The target is a transposase from Thermoproteaceae.

Target sequence: MESVRSVRRAVAVEVESPPPELSAVEEAYRRIVEEAAVYVAERGRLEREKREELYRRFRELYPLPAQLVQQAMNQGVEVGKSFLEARRDGRVHKPRPEVRRVSIRFAKDS

Starting nanobody, numbered sequentially along the chain: DVQLQESGGGLVQAGGSLRLSCAASGSSDKFNIMGWWRQAPGKEREFVARIYGGSDTKLADSVKGRFTISIDSAENTLALQMNRLKPEDTAVYYCFAQNRDDYWGQGTQVTVSS

Co-folded model of the target and the binder:
Amino acid sequence: MESVRSVRRAVAVEVESPPPELSAVEEAYRRIVEEAAVYVAERGRLEREKREELYRRFRELYPLPAQLVQQAMNQGVEVGKSFLEARRDGRVHKPRPEVRRVSIRFAKDS
Amino acid sequence: DVQLQESGGGLVQAGGSLRLSCAASGSSDKFNIMGWWRQAPGKEREFVARIYGGSDTKLADSVKGRFTISIDSAENTLALQMNRLKPEDTAVYYCFAQNRDDYWGQGTQVTVSS
């Protein structure tokens, strides 16, 4: 009896070059917002210990200054809480928030 | 979906060098991040190096100047060149890649003897 599993093919190992640096910063920020939002949507809130764990992870992965990582996480918590309210009210039927675009919060009203 | 396979680990004397490689297989995938983490016995897994956005690299302070991370186009792999190895570099080294999801390899042992 033959295995039904086909041999997997090697794929190119590439880390995509971003468009201009600003786009790379925006994508990194968006990913943090989304990850934090998903966590809150699944757990209800972002606890102190988990926040510290995620902060360290984000500082390792993404080339963002600490202030932007913190702001992205705060924005993600807001998005997650809004998603939970919308789902409880029957306004959203998706299991998780999806963050496609974000406005980076920096230096606007110092 | 995507599978990562490390190679190149082994036993080496302090001061020596090793080159780790990581290959990907599965669906056609584009990654935003690839990198290396390591875990010594009794310790938490710790960051070693990563590439973000094609060219932005970061290395842990403990390996700066000794390790280099790169994409090896000829071998079609993520590589970690490890020079001037120390006994404290002994660990299982894990390949990491991210797109919408995180992927981890199974790890390769690096042992640096005095």

All structures and effects described here come from a structural model: they are plausible predictions that no experiment has checked.

What does S55T/R100S do to the starting nanobody?

Prediction: Computed binding hardly changes, so the start remains the parent sequence. Position 55 in CDR2 makes no lasting contact as either residue, and position 100 in CDR3 only grazes target R31. Binder Q98 gains a contact with R31, to no evident benefit.

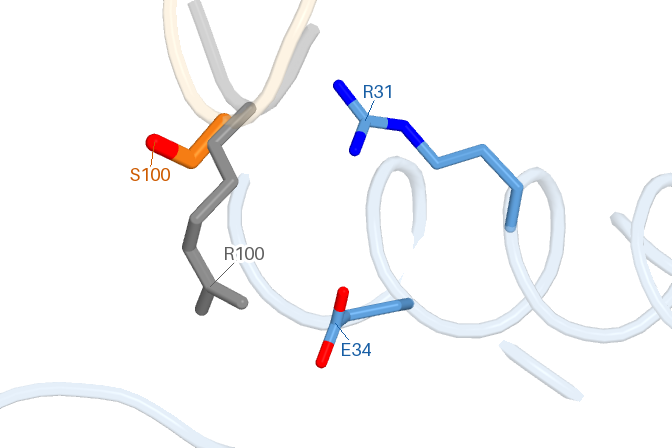
R100S near target R31 and E34, with the old side chain gray, the new one orange and target residues blue. The close-ups each come from a single predicted structure, whose polar contacts are dashed; only those that persist from model to model count as bonds in the text.

What follows from N32L/G53D/D56N?

Prediction: This variant is expected to be a stronger binder and becomes the parent sequence. In CDR1, L32 rests against target R31, which asparagine only brushed; leucine may suit the hydrocarbon stem of that arginine. In CDR2, position 53 trades faint contacts with target V15 through P18 for one with A24, and position 56 stays against P63. The nanobody also shifts, giving up contacts with target V11 and E16, so no single substitution can take the credit.

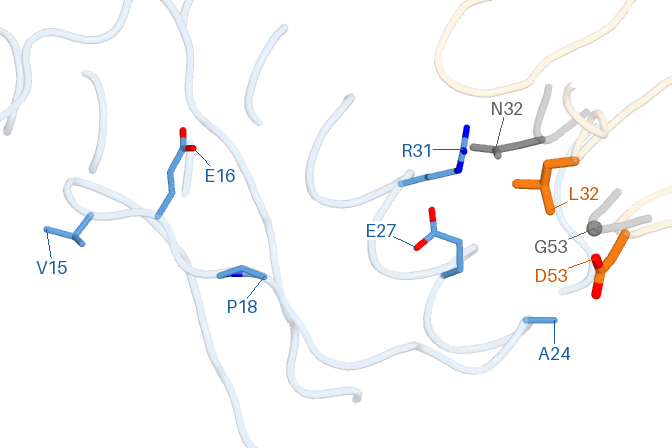
N32L/G53D with target V15, E16, P18, A24, E27 and R31.

How does the new parent sequence respond to I33V/S55T?

Prediction: Computed binding goes up, and both substitutions are carried forward. In CDR1, I33 touches target L61 and Y62, whereas the shorter V33 touches only Y62. Framework W37 gains a hydrogen bond to target E60. Since T55 still makes no lasting contact, a closer fit around valine is a plausible cause, though it is not tested alone.

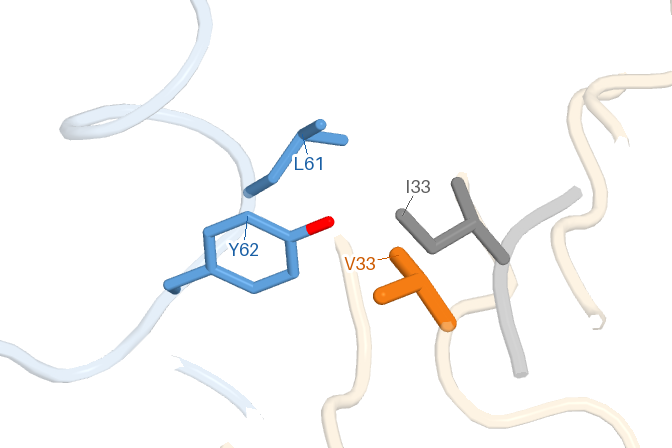
I33V beside target L61 and Y62.

What happens with Y52V/F96G/N99S?

Prediction: The trio is predicted to impair binding severely, and the model finds no reliable placement for the nanobody. In the parent sequence, Y52 of CDR2 lies between helical A24 and A28 and loop residues Y62 and P63 of the target, hydrogen-bonding to the backbone of both alanines. In CDR3, F96 covers target L61, and the N99 backbone bonds to R31. Removing two aromatic rings probably strips away much of the nonpolar contact.

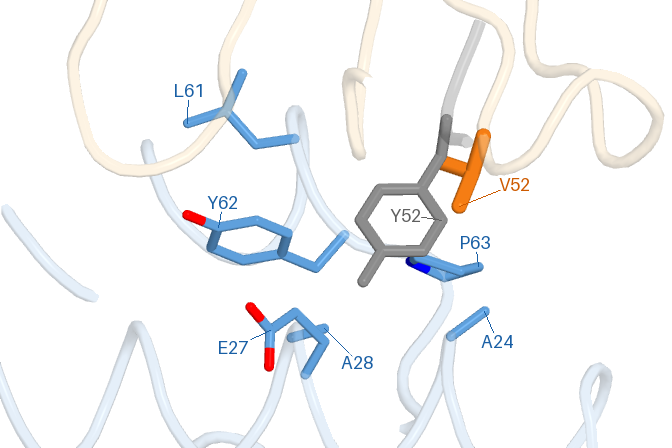
Y52V with target A24, E27, A28, L61, Y62 and P63.

And R50G on its own?

Prediction: The variant is expected to be a far weaker binder, with no dependable pose. R50 in CDR2 hydrogen-bonds to the backbone of target E60 and L61 and leans on L61. Arginine is well suited to the exposed carbonyls at the end of a helix, and glycine offers nothing in its place. This lone substitution marks R50 as a likely anchor.

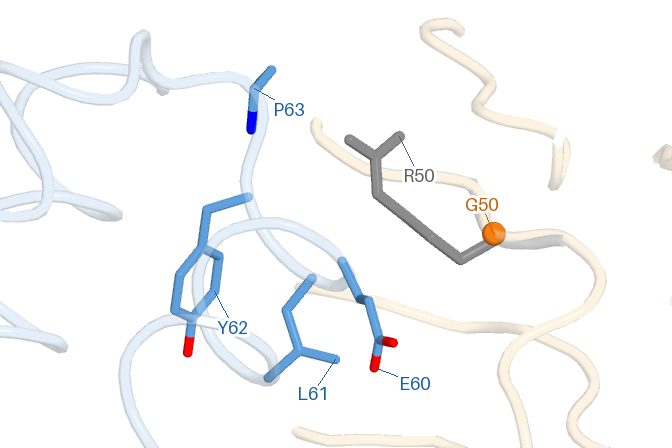
R50G, overlaid on the earlier pose, with target E60, L61, Y62 and P63.

Where does L32N/R50H lead?

Prediction: Computed binding goes down sharply, and the pose becomes uncertain. Histidine can donate hydrogen bonds, but is probably too short to reach the target backbone as R50 does. Asparagine also replaces the leucine that lies against target R31, so the blame may be shared.

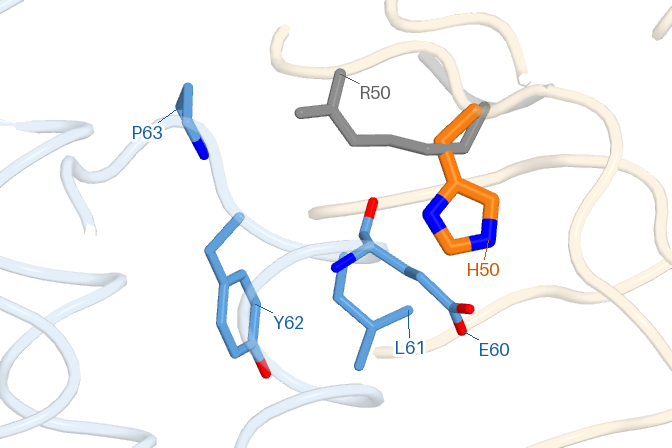
R50H, overlaid on the earlier pose, facing target E60 through P63.

What is the effect of L32M/Q98G?

Prediction: This pair is predicted to bind more weakly. M32 keeps the contact with target R31 and adds E27, but glycine in CDR3 loses the hydrogen bond from Q98 to target Y62. The nanobody shifts, and V33 also leaves Y62. Binder R100 gains a salt bridge with target E34 while approaching the like charge of R30. The loosened hold on Y62 may explain the decline.

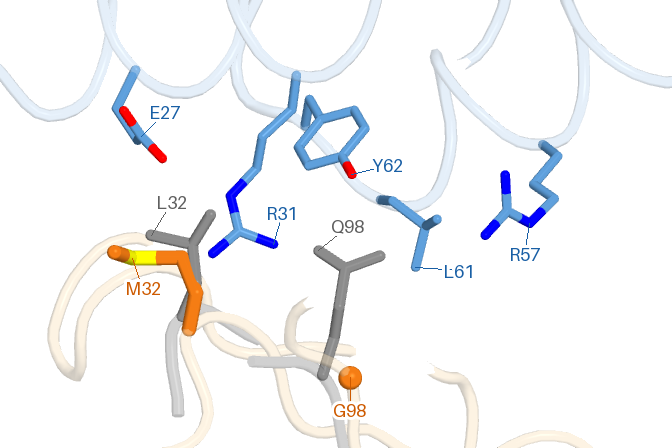
L32M/Q98G among target E27, R31, R57, L61 and Y62.

What does N56W do?

Prediction: It is predicted to be tolerated, without gain, and the parent sequence stays. Tryptophan lies against target P63 just as asparagine does, while the bond from binder W37 to target E60 disappears. This position seems to have room for a large ring but little use for one.

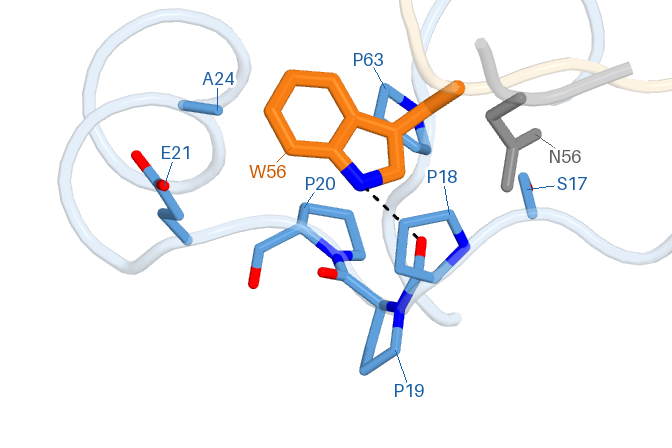
N56W with target S17 through E21, A24 and P63.

How does Y52K/D102Q fare?

Prediction: The pair is predicted to be highly damaging, leaving no credible binding arrangement. Lysine puts a flexible, charged chain where the Y52 ring meets target A24, A28, Y62 and P63. In CDR3, neutral glutamine cannot keep the salt bridge from D102 to target R57. Either loss could matter.

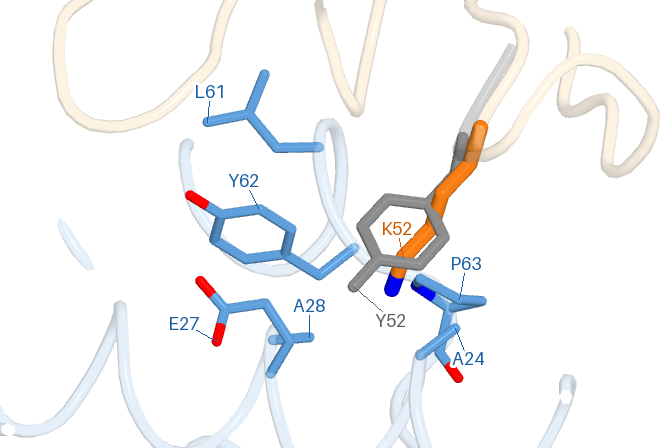
Y52K, overlaid on the earlier pose, with target A24, E27, A28 and L61 through P63.

What about L32D/R50G?

Prediction: Computed binding goes down steeply, with no settled pose. Aspartate might in principle pair with target R31, where L32 rests, but any such attraction fails to offset losing the R50 bonds to target E60 and L61. Because R50G alone is so costly, we learn little about D32.

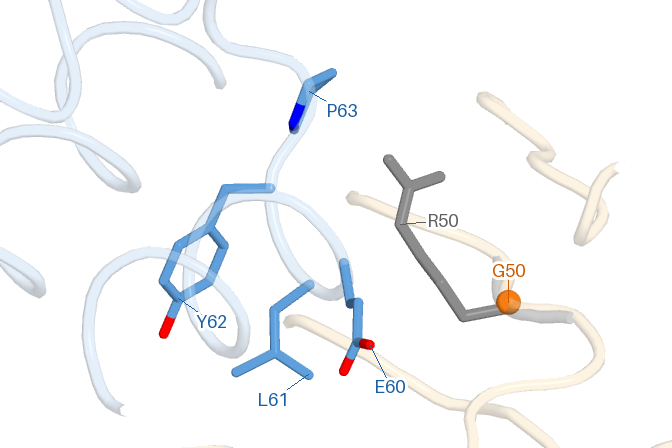
R50G, overlaid on the earlier pose, near target E60 through P63.

What comes of Q98W/N99K in CDR3?

Prediction: The variant is expected to be a weaker binder. W98 touches target E35, L61 and Y62 but lacks the glutamine's hydrogen bond to Y62, and K99 only skims R31, without the former backbone bond. Binder V33 loses target Y62, W37 its bond to E60, and Y52 its bond to A24. The bulky ring may be unsettling its neighbors, although lysine could contribute.

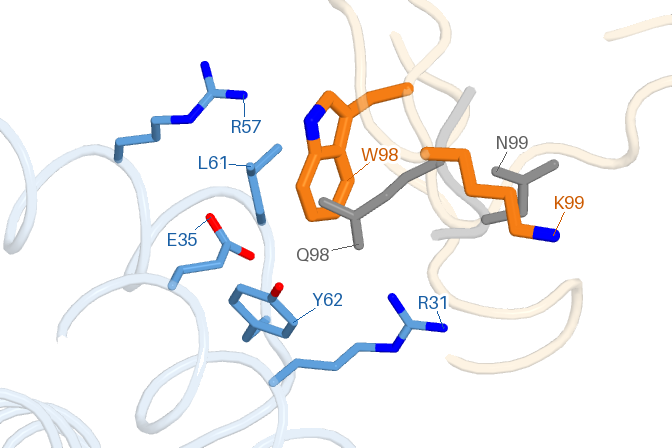
Q98W/N99K with target R31, E35, R57, L61 and Y62.

What does D53N change?

Prediction: Computed binding stays about level, and D53 is retained. The pose shifts, and asparagine sits more fully against target A24 than aspartate does. The negative charge at this position appears dispensable.

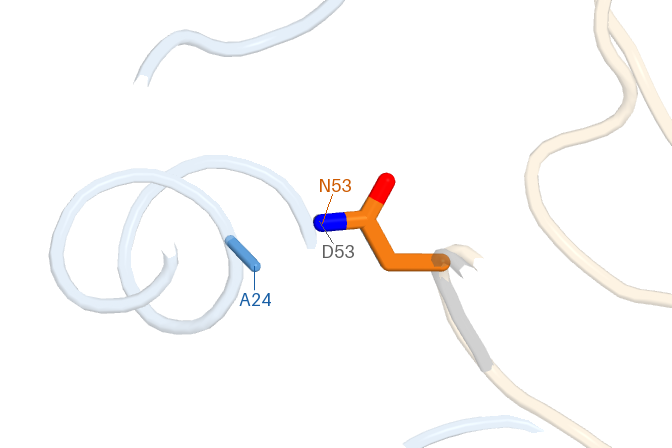
D53N beside target A24, with the old binder overlaid on the new pose.

Now, what happens with Y52I/D53G/R100P?

Prediction: This combination is predicted to bind far more weakly, and the model cannot place it reliably. D53 and R100 only brush target A24 and R31, respectively, so suspicion falls on replacing the Y52 ring between A28 and Y62 with a branched chain. Glycine and proline could also disturb their loops.

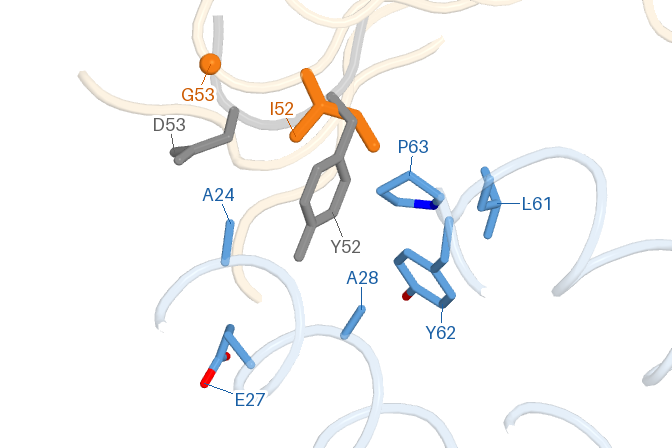
Y52I/D53G, overlaid on the earlier pose, with target A24, E27, A28 and L61 through P63.

What is the outcome of K58E/F96L/R100V?

Prediction: Computed binding goes down drastically, with no trustworthy pose. K58 in CDR2 donates a hydrogen bond to the backbone of target R59; glutamate's side chain cannot, and may be repelled by nearby E60. Leucine offers target L61 less surface than F96. R100 has little contact to lose, but the three effects cannot be separated.

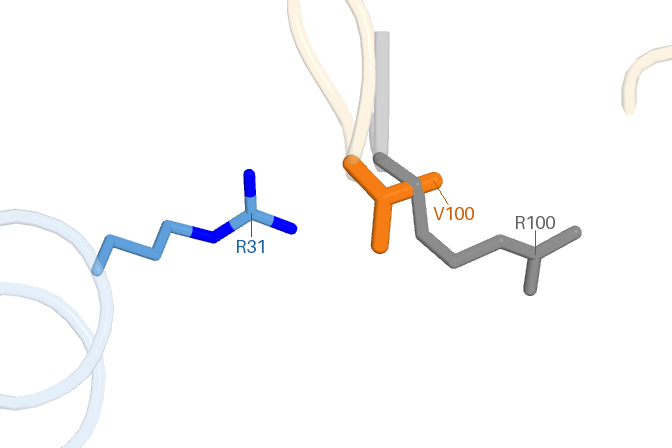
R100V, overlaid on the earlier pose, beside target R31.

How does L32F behave alone?

Prediction: It is predicted to impair binding. Phenylalanine lies against target A24 and E27 instead of R31, which gains contacts with binder Q98, R100 and D102. Meanwhile, binder Y52 loses its bond to target A28, and W37 its bond to E60. The ring may fit less well beside position 52, though the contacts alone do not settle the cause.

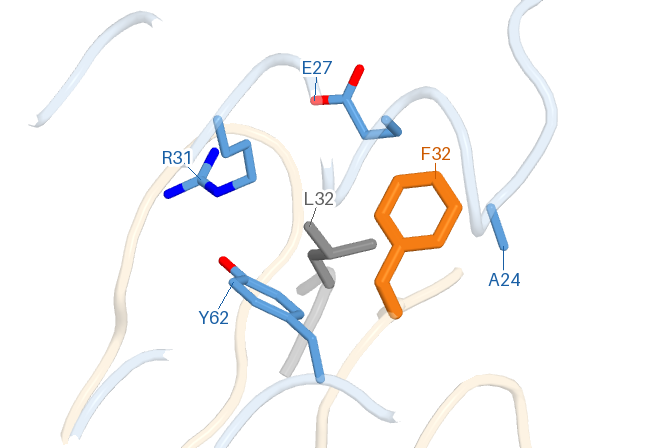
L32F with target A24, E27, R31 and Y62.

What does R50Y/K58W bring?

Prediction: The variant is expected to be a much weaker binder, and its placement is unresolved. R50 and K58 together bond to the backbone of target R59, E60 and L61. Rigid, neutral rings probably cannot reach those carbonyls as the long, positive chains do.

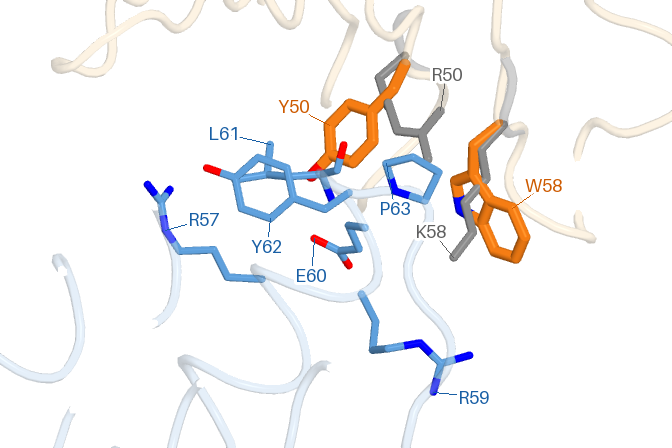
R50Y/K58W, overlaid on the earlier pose, with target R57 and R59 through P63.

And what of Y52F?

Prediction: This substitution is predicted to improve binding, and it joins the parent sequence. The ring keeps its contacts with target A24, A28, Y62 and P63, although the backbone hydrogen bonds vanish. Binder L32 moves from target R31 toward A24, and Q98 settles against R31 and Y62. Perhaps the hydroxyl costs more to bury than its bonds repay, and removing it lets the neighbors fit better.

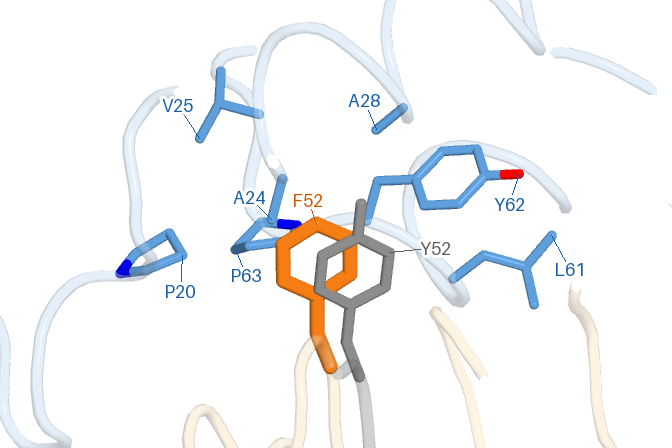
Y52F among target P20, A24, V25, A28, L61, Y62 and P63.

How does this parent sequence take L32I/F52L/D102G?

Prediction: The set is predicted to be severely damaging, and no convincing pose emerges. L32 now lies along target A24, E27 and A28, where isoleucine's different branching may fit poorly. Leucine at 52 lacks the flat ring, and glycine removes the D102 salt bridges to target R31 and R57. Any of these could contribute.

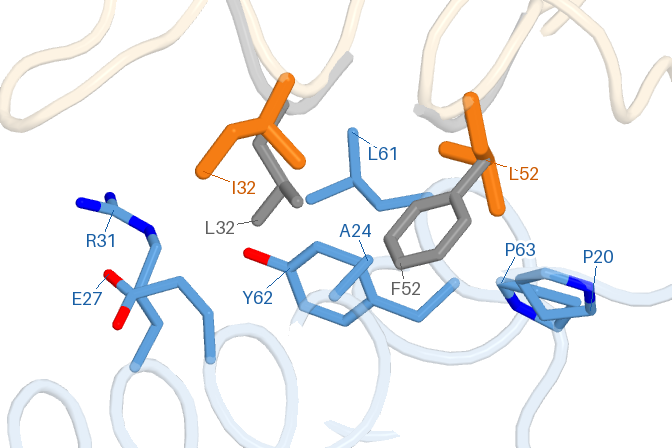
L32I/F52L, overlaid on the earlier pose, with target P20, A24, E27, R31 and L61 through P63.

What does F52V do by itself?

Prediction: Computed binding goes down greatly. Valine retains only target P63, losing A24, A28 and Y62. Binder L32 picks up Y62, and D102 is no longer close to the like charge of target E35, but neither compensates. The site seems to need a ring large enough to span helix and loop, consistent with every nonaromatic residue tried here.

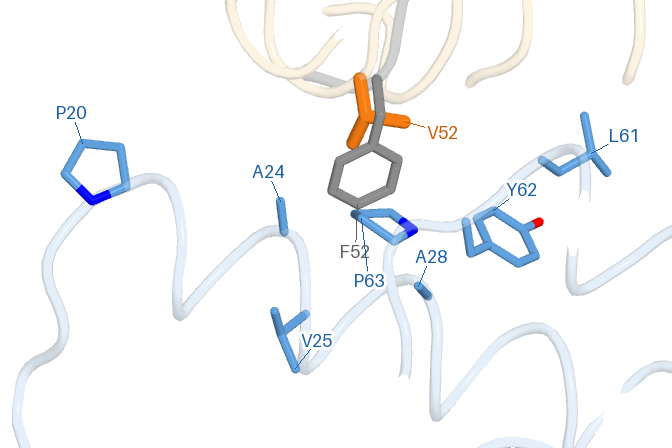
F52V among target P20, A24, V25, A28, L61, Y62 and P63.

The best design overall carries N32L/I33V/Y52F/G53D/S55T/D56N and is predicted to bind far more tightly than the start, with a well-defined modelled interface.

Final sequence: DVQLQESGGGLVQAGGSLRLSCAASGSSDKFLVMGWWRQAPGKEREFVARIFDGTNTKLADSVKGRFTISIDSAENTLALQMNRLKPEDTAVYYCFAQNRDDYWGQGTQVTVSS

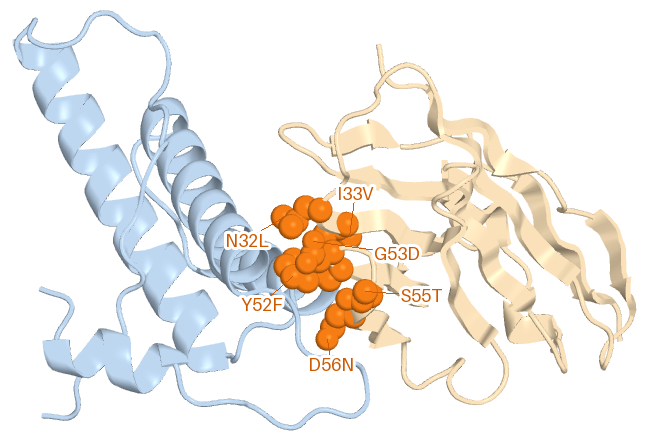
The final complex, with the target pale blue, the binder pale orange and side chains that differ from the start as orange spheres.

So what does this target want from a binder? The predictions favor two anchors: an aromatic ring at 52, preferably phenylalanine, among target A24, A28, Y62 and P63, and arginine at 50 to bond with the backbone of target E60 and L61. Around them, they favor leucine over phenylalanine at 32.

With less certainty, since these positions change only in combinations, they favor V33 against target Y62, F96 against L61, K58 bonding to the R59 backbone, Q98 bonding to R31 and Y62, and an acidic residue at 102 for R31 and R57. Positions 53 and 56 accept the single alternatives tried without gain. The predictions argue against replacing R50, losing the ring at 52, or adding bulk at 32 or 98 simply to touch more of the target.